# Tuning a minibinder against a Streptomyces DUF2000 protein

This site on a DUF2000 domain-containing protein from Streptomyces posed a mixed chemical problem. It offered a loop of small and nonpolar residues, ringed by arginines and a lysine, so a binder had to accommodate backbone, hydrocarbon and positive charge close together. All structures and outcomes here were computed, and remain plausible predictions that no experiment has verified.

Target sequence: MTRTFEPAQAPEPAQAPEPAQAPERSRAPEPVERLVIVVDQDLPLGHLANAVAVAGLIVGATMPHLLGAELKDADGRTHTGTYTTGLPVLRADREELGRICARAVEHGLGLCEFPAVAQTTNSYDELTELVAALPTEKLERAAIAVYGTRKTVNSLTGSLPLLR

Starting binder, 87 residues: SMSLAEFNEEKLKEAIKKAGLDPEDLAEFLEDADEIDDPDSAVSALINLIAQAIQEGGVDFDFDEEYYKERFKGYTKEQLIEIVRSL

Modelled complex:
């Protein structure tokens, strides 16, 4: 029951003062205080780069408001906008990626995942089948993105080294 | 020399502040972070958090992670908490 009710006993001639609709806050995207990508440090370079790229693609689709306005150069040409927040890439091993995912769910953080098995498949149908055969605890990730409040994201990922 | 060390710490303190961290944020991180049970892990975690914040904030500061890992080598988690609160 999400609607407010008017009192049944007081059918006032005019509606109550306009409810505190907050249209201006609803026009702005919700702020992301902290967003990080964590990639499996043991992947071969090409798979590692692909995993980071796919994690970024998933984040971009999940939070399209992170993309800034078009950029105009000195000659007046326009270029696609880029991200408006930091996007550090951190490294971890597969076990640690799994622990971070579990803790992110426990804390209600945003979580985007790129399953490791995806790098072994040739179609989305095949990926769907492989993932459906794995319990959550066995679903390894090649990369993840974690986002939410700065404090909570830092508590989960702040100890990780940057990918250098 | 002492003056060089003091200069580096003051610039580090300024960089941490510009990166959006304050002493209480660092202390709370060390107290709350899972898996920080031994001195070497605590030093590494602190250095990694600072490096991440400096990079995210676009802070113009060459944060030499290996220098600070060596400078804090051997400190306990509790000693690190005291140090960061003094920054």
């Amino acid at each position: 029951m999400t609607r407010t009710f008017e009192p049944a006993q007081a059918p006032e001639p005019a509606q109550a003062p306009e409810p505190a609709q907050a249209p201006e806050r609803s026009r702005a995207p919700e702020p992301v205080e902290r967003l990080v990508i964590v990639v499996d440090q043991d992947l071969p370079l090409g798979h590692l780069a692909n995993a980071v790229a796919v994690a970024g693609l998933i984040v971009g689709a999940t939070m399209p408001h992170l993309l800034g306005a078009e950029l105009k150069d000195a000659d007046g040409r326009t270029h696609t906008g880029t991200y408006t927040t930091g996007l550090p890439v951190l490294r971890a091993d597969r076990e640690e990626l799994g622990r971070i995912c579990a803790r992110a769910v426990e804390h209600g953080l945003g979580l985007c995942e790129f399953p490791a098995v995806a790098q072994t498949t040739n179609s989305y149908d095949e990926l769907t089948e492989l993932v459906a055969a794995l319990p959550t605890e066995k679903l390894e990730r090649a990369a993840i993105a974690v986002y939410g409040t700065r404090k909570t994201v830092n508590s989960l990922t702040g100890s990780l080294p940057l990918l250098r | 020399s002492m003056s060089l060390a003091e200069f580096n710490e003051e610039k580090l303190k300024e960089a941490i502040k510009k990166a959006g961290l304050d002493p209480e944020d660092l202390a709370e991180f060390l107290e709350d972070a899972d898996e920080i049970d031994d001195p070497d892990s605590a030093v590494s975690a602190l250095i990694n958090l600072i490096a991440q914040a400096i990079q995210e904030g676009g802070v113009d500061f060459d944060f030499d992670e290996e220098y600070y890992k060596e400078r804090f080598k051997g400190y306990t988690k509790e000693q690190l908490i005291e140090i960061v609160r003094s920054l």

The starting binder laid helix 3 and part of helix 2 against the target's loop from Gly158 to Leu162, with acidic side chains reaching the surrounding charges. Each trial applied one or more swaps to the best design so far, the incumbent. Swaps always refer to binder residues, and were carried forward only when the variant beat the incumbent.

## 1. Asn48Trp

Asn48, in helix 3, hydrogen-bonded to the backbone of the target's Ser159 and rested against Ser159, Leu160 and Pro161. In the Asn48Trp variant, predicted recognition of the target was far poorer than in the starting design. No reliable binding arrangement emerged. The bulky indole probably could not fit where the small amide had met the backbone.

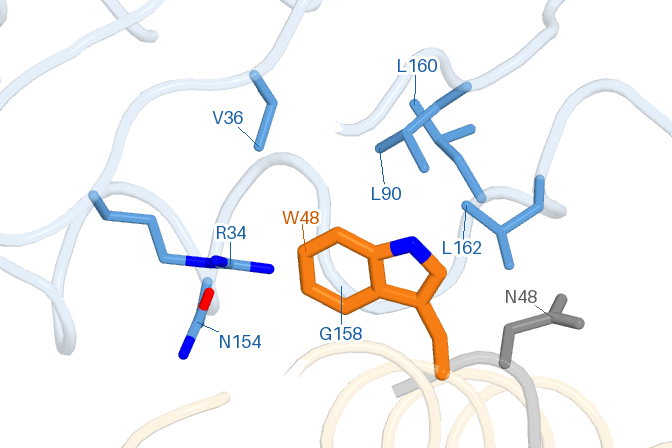
Asn48Trp with target residues including Gly158, Leu160 and Leu162, showing the old side chain in gray, the new one in orange and the target's residues in blue. Each close-up shows one of several predicted models, with close polar atoms joined by dashes; only those that persist from model to model count as bonds in the text.

## 2. Glu28Asp

Glu28, in helix 2, formed a salt bridge with the target's Lys151. In simulations of the complex, the Glu28Asp variant was predicted to bind about as favorably as the incumbent, and was not kept. The shorter aspartate only grazed Lys151, suggesting that this bridge contributed little by itself.

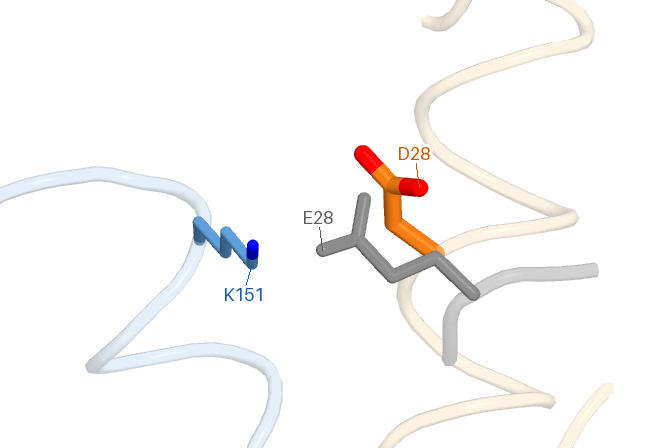
Glu28Asp beside the target's Lys151.

## 3. Ala45Gly/Leu49Phe

Both positions lay in helix 3. Ala45 sat against the target's Ser159, while Leu49 covered Asn154 and Gly158 and shared a backbone-to-backbone hydrogen bond with Gly158. With Ala45Gly/Leu49Phe in place, the target was predicted to be engaged better, and this variant became the incumbent.

Gly45 only brushed Gly158 and Ser159, and Phe49 kept the leucine's contacts. Elsewhere, the binder's Asp32 and Glu35 gained salt bridges to the target's Lys151 and Arg99 respectively, and its Asp34 gained a backbone hydrogen bond to Ser155. A flat ring plus a smaller neighbor may have let the binder settle more snugly, but neither swap could be credited alone.

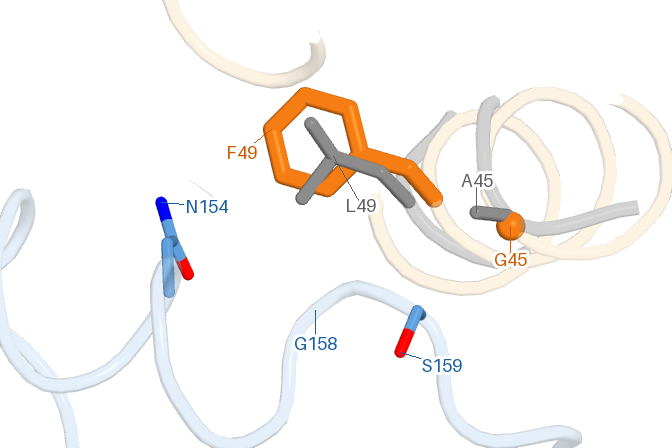
Ala45Gly/Leu49Phe with the target's Asn154, Gly158 and Ser159.

## 4. Gln52Lys

Gln52, in helix 3, hydrogen-bonded to the target's Arg34 and to the backbone of Thr157, Gly158 and Leu160, while nestling against Leu90, Gly158 and Leu162. The Gln52Lys variant lost a great deal of predicted affinity. The complex could no longer be modelled with confidence. An amide both donates and accepts hydrogen bonds, whereas lysine only donates, and its charge would probably have clashed with Arg34.

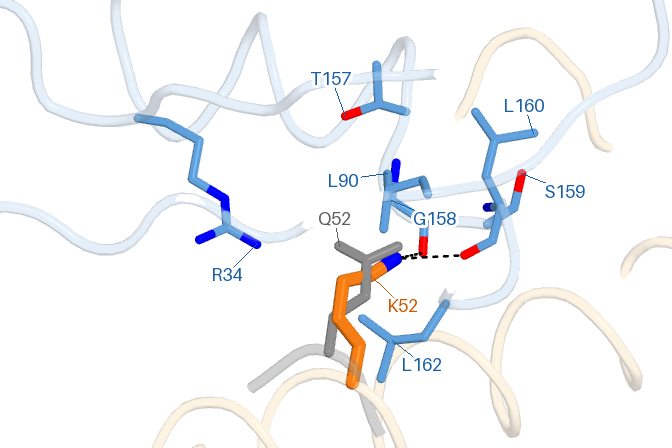
Gln52Lys among the target's Arg34, Leu90, Thr157, Gly158 and Leu160.

## 5. Glu28Asp/Glu65Pro

Glu28 still paired with the target's Lys151, and Glu65, in helix 4, paired with Arg164. Glu28Asp/Glu65Pro yielded a binder predicted to grip the target far less firmly than the incumbent. Its placement on the target was uncertain. Since Glu28Asp alone had been neutral in an earlier background, proline was the likelier cause: it removed a charge partner and may have distorted the helix.

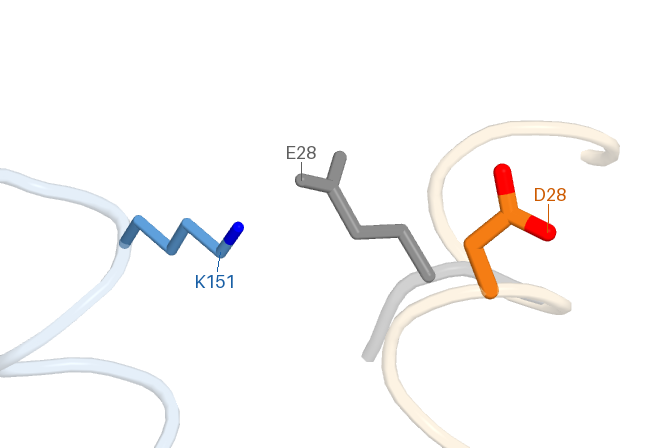
Glu28Asp from the double variant, laid onto the earlier design's pose beside the target's Lys151.

## 6. Gly57Ala

Gly57, in helix 3, had no lasting contact with the target. In the Gly57Ala variant, predicted recognition improved, and it became the incumbent, carrying Ala45Gly/Leu49Phe with it. Ala57 made no lasting contact either, but the neighboring Glu56 added a salt bridge to the target's Arg150. Alanine favors a helix more than glycine does, so it may have steadied this stretch and positioned Glu56.

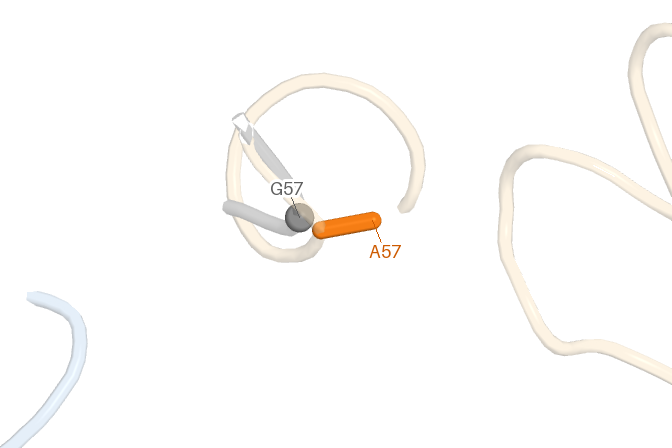
Gly57Ala, with no target residue close enough to be drawn.

## 7. Gln52Leu

Gln52 still held its hydrogen bonds to the target's Arg34 and loop backbone, alongside Leu90 and Leu162. In simulations, the Gln52Leu variant was predicted to bind less favorably than the incumbent. Leucine touched the target's Pro88 and Leu162 but made none of those bonds. The binder also lost Phe49's backbone bond to Gly158 and Glu56's bridge to Arg150. Nonpolar contact apparently could not replace the amide's network.

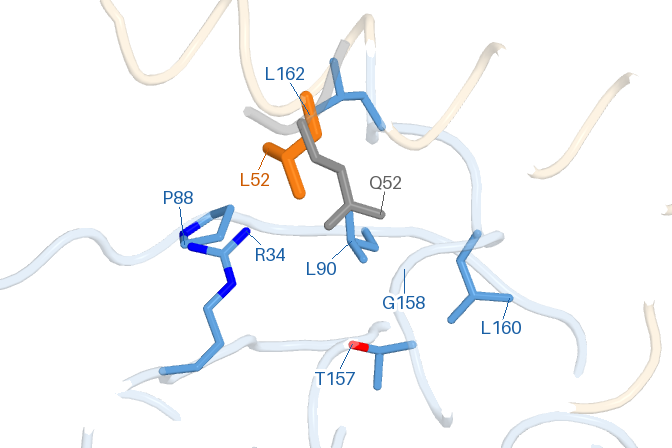
Gln52Leu with the target's Arg34, Pro88, Leu90, Gly158 and Leu162.

## 8. Ala33Leu

Ala33, in the loop after helix 2, only skimmed the target's Ser155. With Ala33Leu in place, modelled engagement of the target was far worse. Leucine made just a glancing contact with Ser159. The binder's Glu56 picked up the target's Gly86, but Asp34 lost its backbone bond to Ser155 and Glu35 lost Arg99. The added bulk probably displaced this binder loop.

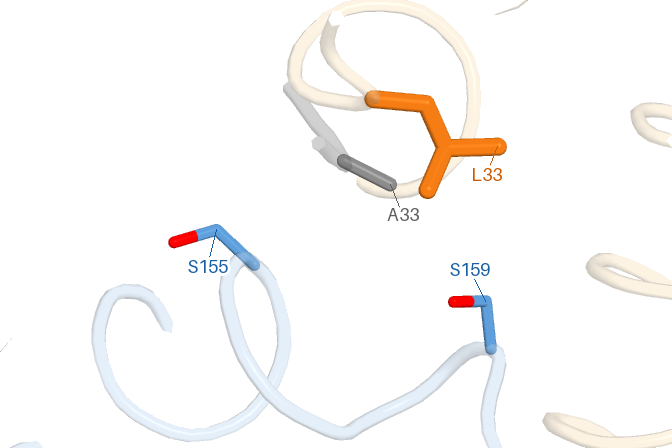
Ala33Leu near the target's Ser155 and Ser159.

## 9. Phe49Thr

Phe49 covered the target's Asn154 and Gly158 and bonded to Gly158 backbone to backbone. The Phe49Thr variant lost predicted affinity. Threonine kept that bond and added another to the Gly158 backbone, but gave up the packing, while the binder's Phe29 came into contact with Asn154. Covering this patch with a large nonpolar group, as leucine and phenylalanine both did, seemed worth more than an extra hydrogen bond.

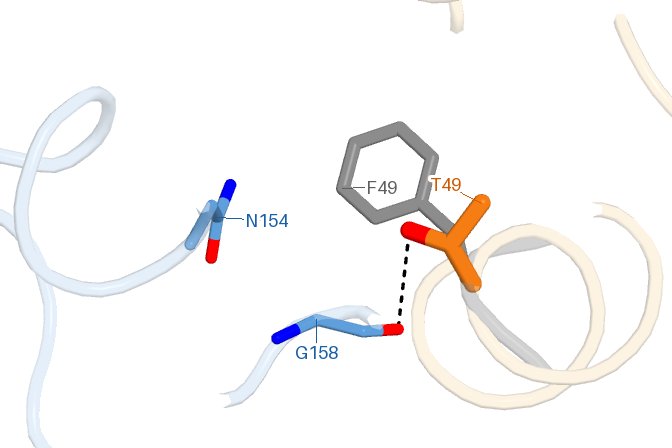
Phe49Thr with the target's Asn154 and Gly158.

## 10. Phe29Trp/Asp34Val

Phe29, in helix 2, lay against the target's Gly158 and Ser159. The binder's loop residue Asp34 had a salt bridge to Arg103 and a backbone bond to Ser155. Phe29Trp/Asp34Val yielded a binder expected to grip less firmly than the incumbent.

Trp29 kept the ring's contacts and also touched Asn154, hydrogen-bonding to its backbone, but Val34 made no steady contact. The binder's Glu28 and Asp32 both lost their bridges to Lys151, and Glu35 no longer lay against Arg99. The lost charge pairs plausibly outweighed the gains, though either swap could have been responsible.

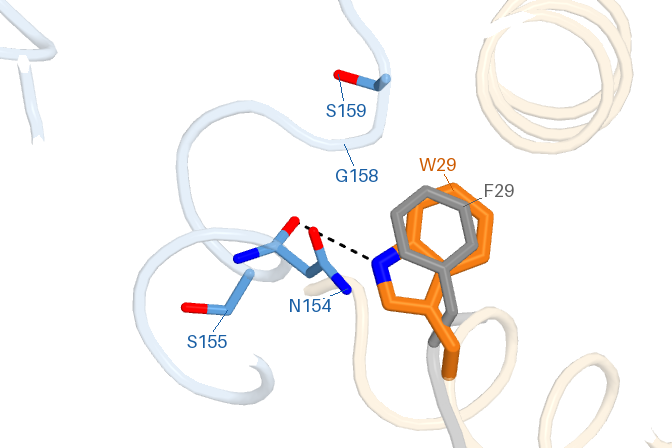
Phe29Trp from the double variant, with the target's Asn154, Ser155, Gly158 and Ser159.

## 11. Asn48Glu

Asn48 still bonded to the backbone of the target's Ser159 and touched Leu160 and Pro161. In the Asn48Glu variant, predicted recognition was far poorer than in the incumbent. Glutamate touched the same residues but lost the hydrogen bond. A carboxylate cannot donate one and is costly to bury. Together with the tryptophan result, this suggested that a small, neutral amide was what suited the position.

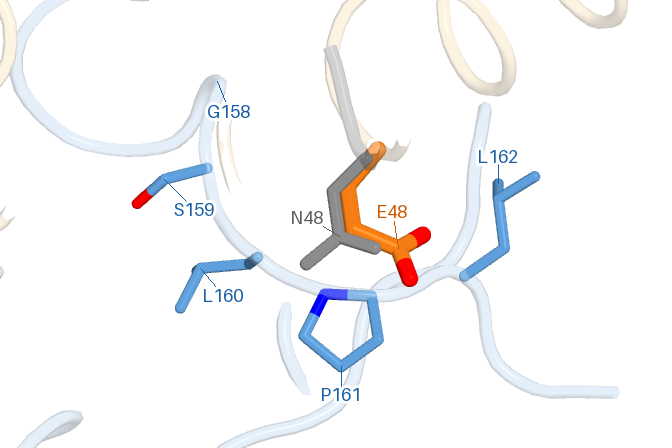
Asn48Glu against the target's Ser159, Leu160 and Pro161.

## 12. Ile36Tyr

Ile36, in the same binder loop as Asp34, made only marginal contact with the target's Ser159. In simulations, the Ile36Tyr variant was predicted to bind far less favorably. Tyrosine pressed against Ser159 and hydrogen-bonded to it, but the whole binder shifted. Asp32 lost its bridge to the target's Lys151, and Asp34 lost its bonds to Arg103 and Ser155. The ring probably gained its contact by pushing the binder out of register.

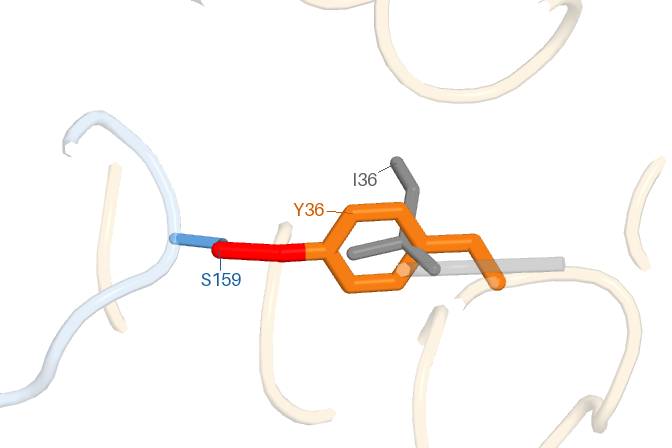
Ile36Tyr beside the target's Ser159.

## 13. Phe29Tyr/Ala51Arg

Phe29 rested on the target's Gly158 and Ser159, and Ala51, in helix 3, lightly touched Leu162 and Arg164. With Phe29Tyr/Ala51Arg in place, the target was predicted to be engaged far worse. No trustworthy complex emerged. Arg51 may have repelled Arg164, or the tyrosine hydroxyl may have lacked room, and the pair did not separate these possibilities.

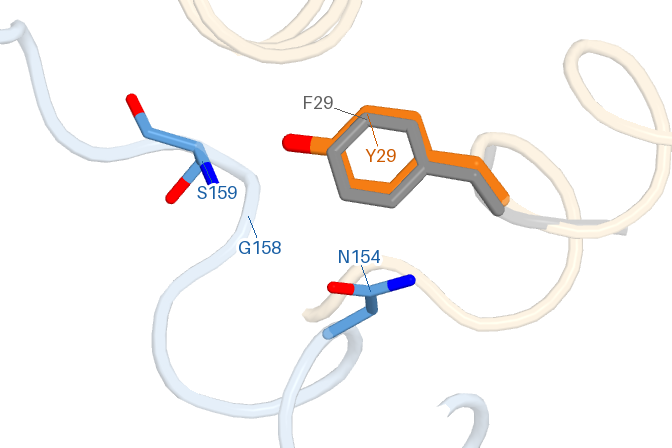
Phe29Tyr from the double variant, laid onto the earlier design's pose with the target's Asn154, Gly158 and Ser159.

## 14. Asp32Met/Ile36Ser

Asp32, in helix 2, formed a salt bridge with the target's Lys151, while Ile36 brushed Ser159. The Asp32Met/Ile36Ser variant lost predicted affinity. Methionine lay against Lys151 and Ser155 with no charge to offer, serine made no steady contact, and the binder's Glu35 let go of Arg99. The missing bridges may explain the drop, and isoleucine may also have helped shape the binder loop.

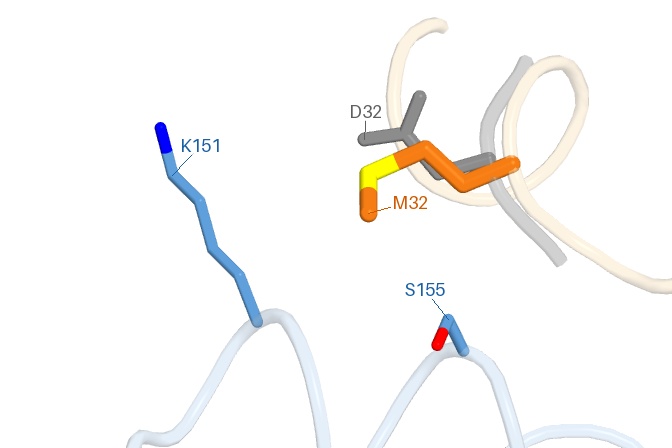
Asp32Met from the double variant, with the target's Lys151 and Ser155.

## 15. Asn48Arg/Glu65Gln

Asn48 held the backbone of the target's Ser159, and Glu65 paired with Arg164. Asn48Arg/Glu65Gln yielded a binder predicted to grip far less firmly, with no well-defined position on the target. Replacing Asn48 had already been costly twice, which made the long, charged arginine a likely cause. Neutralizing Glu65 could have contributed too.

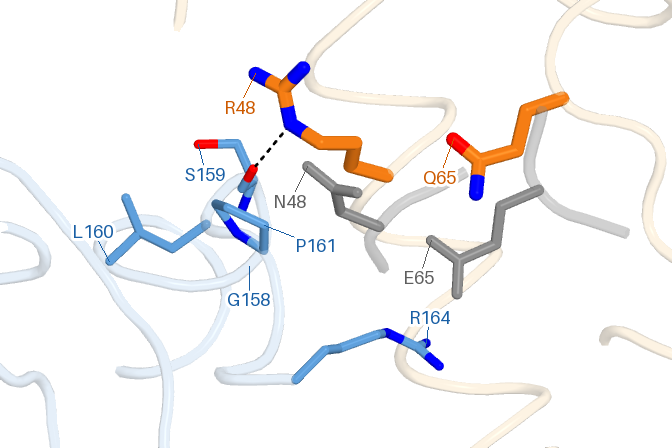
Asn48Arg/Glu65Gln with the target's Ser159, Leu160, Pro161 and Arg164.

## 16. Phe29Gln/Gln52His

Phe29 covered the target's Gly158 and Ser159, while Gln52 linked Arg34 to the target's loop backbone. In the Phe29Gln/Gln52His variant, predicted recognition was far poorer than in the incumbent. No dependable arrangement was found. Histidine's rigid ring probably could not reproduce the glutamine's bonds, though losing the aromatic ring at position 29 may have mattered as well.

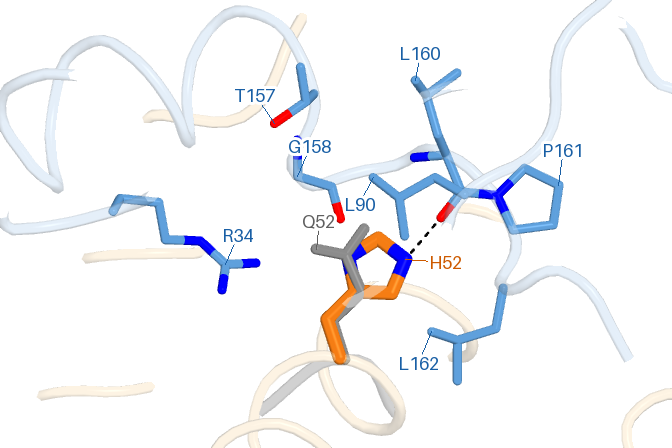
Gln52His from the double variant, among the target's Arg34, Leu90, Thr157, Gly158 and Leu160.

## 17. Asp32Gly/Glu56Lys

Asp32 paired with the target's Lys151, and Glu56, in helix 3, with both Arg34 and Arg150. In simulations, the Asp32Gly/Glu56Lys variant was predicted to bind less favorably than the incumbent. Gly32 only grazed the target's Ser155, and Lys56 put positive charge near Arg34. The binder's Glu28 also lost its bridge to Lys151, and Glu35 no longer rested against Arg99. Both swaps plausibly weakened the charge match.

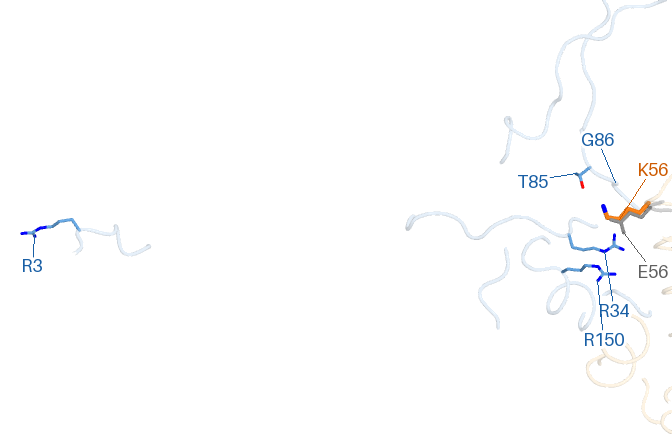
Glu56Lys from the double variant, with the target's Arg34, Thr85, Gly86 and Arg150.

## What this target wants from a binder

The best design was Ala45Gly/Leu49Phe/Gly57Ala, predicted to bind far better than the starting binder and with a confidently modelled interface.

Final binder: SMSLAEFNEEKLKEAIKKAGLDPEDLAEFLEDADEIDDPDSAVSGLINFIAQAIQEAGVDFDFDEEYYKERFKGYTKEQLIEIVRSL

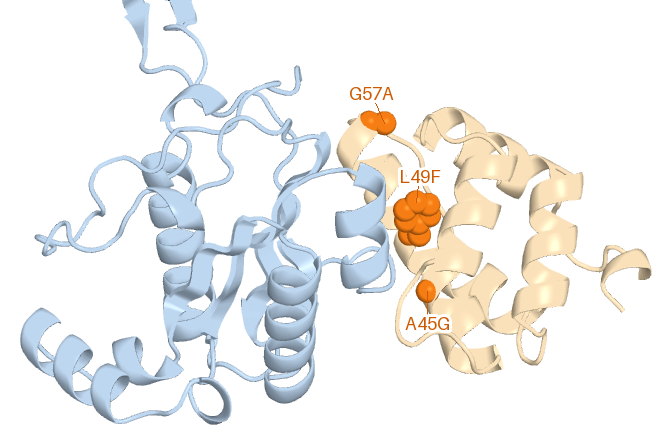
The whole final complex, with the target in pale blue, the binder in pale orange and the side chains that differ from the start as orange spheres.

The predictions favored two amides at the center of the binder's interface: Asn48 for the backbone of the target's Ser159, and Gln52 for Arg34 and the backbone of Thr157, Gly158 and Leu160. Every variant that replaced either fared worse. Beside them, position 49 suited a large nonpolar side chain over the target's Asn154 and Gly158, best as phenylalanine together with Gly45. Phe29 and Gln55 added contact with the target's loop, although neither was tested alone.

Around this center, the predictions favored acids. The binder's Glu28 and Asp32 met the target's Lys151, Asp34 met Arg103, Glu35 met Arg99, Glu56 met Arg34 and Arg150, and Glu65 met Arg164. The evidence applied mainly to the group, since acids were removed only in double swaps, and shortening Glu28 alone made little difference. Just outside the contact surface, alanine was preferred to glycine at position 57.

The predictions argued against extra bulk at binder positions 33 and 36, against positive charge facing the target's arginines, and against gaining one new contact at the cost of several existing ones.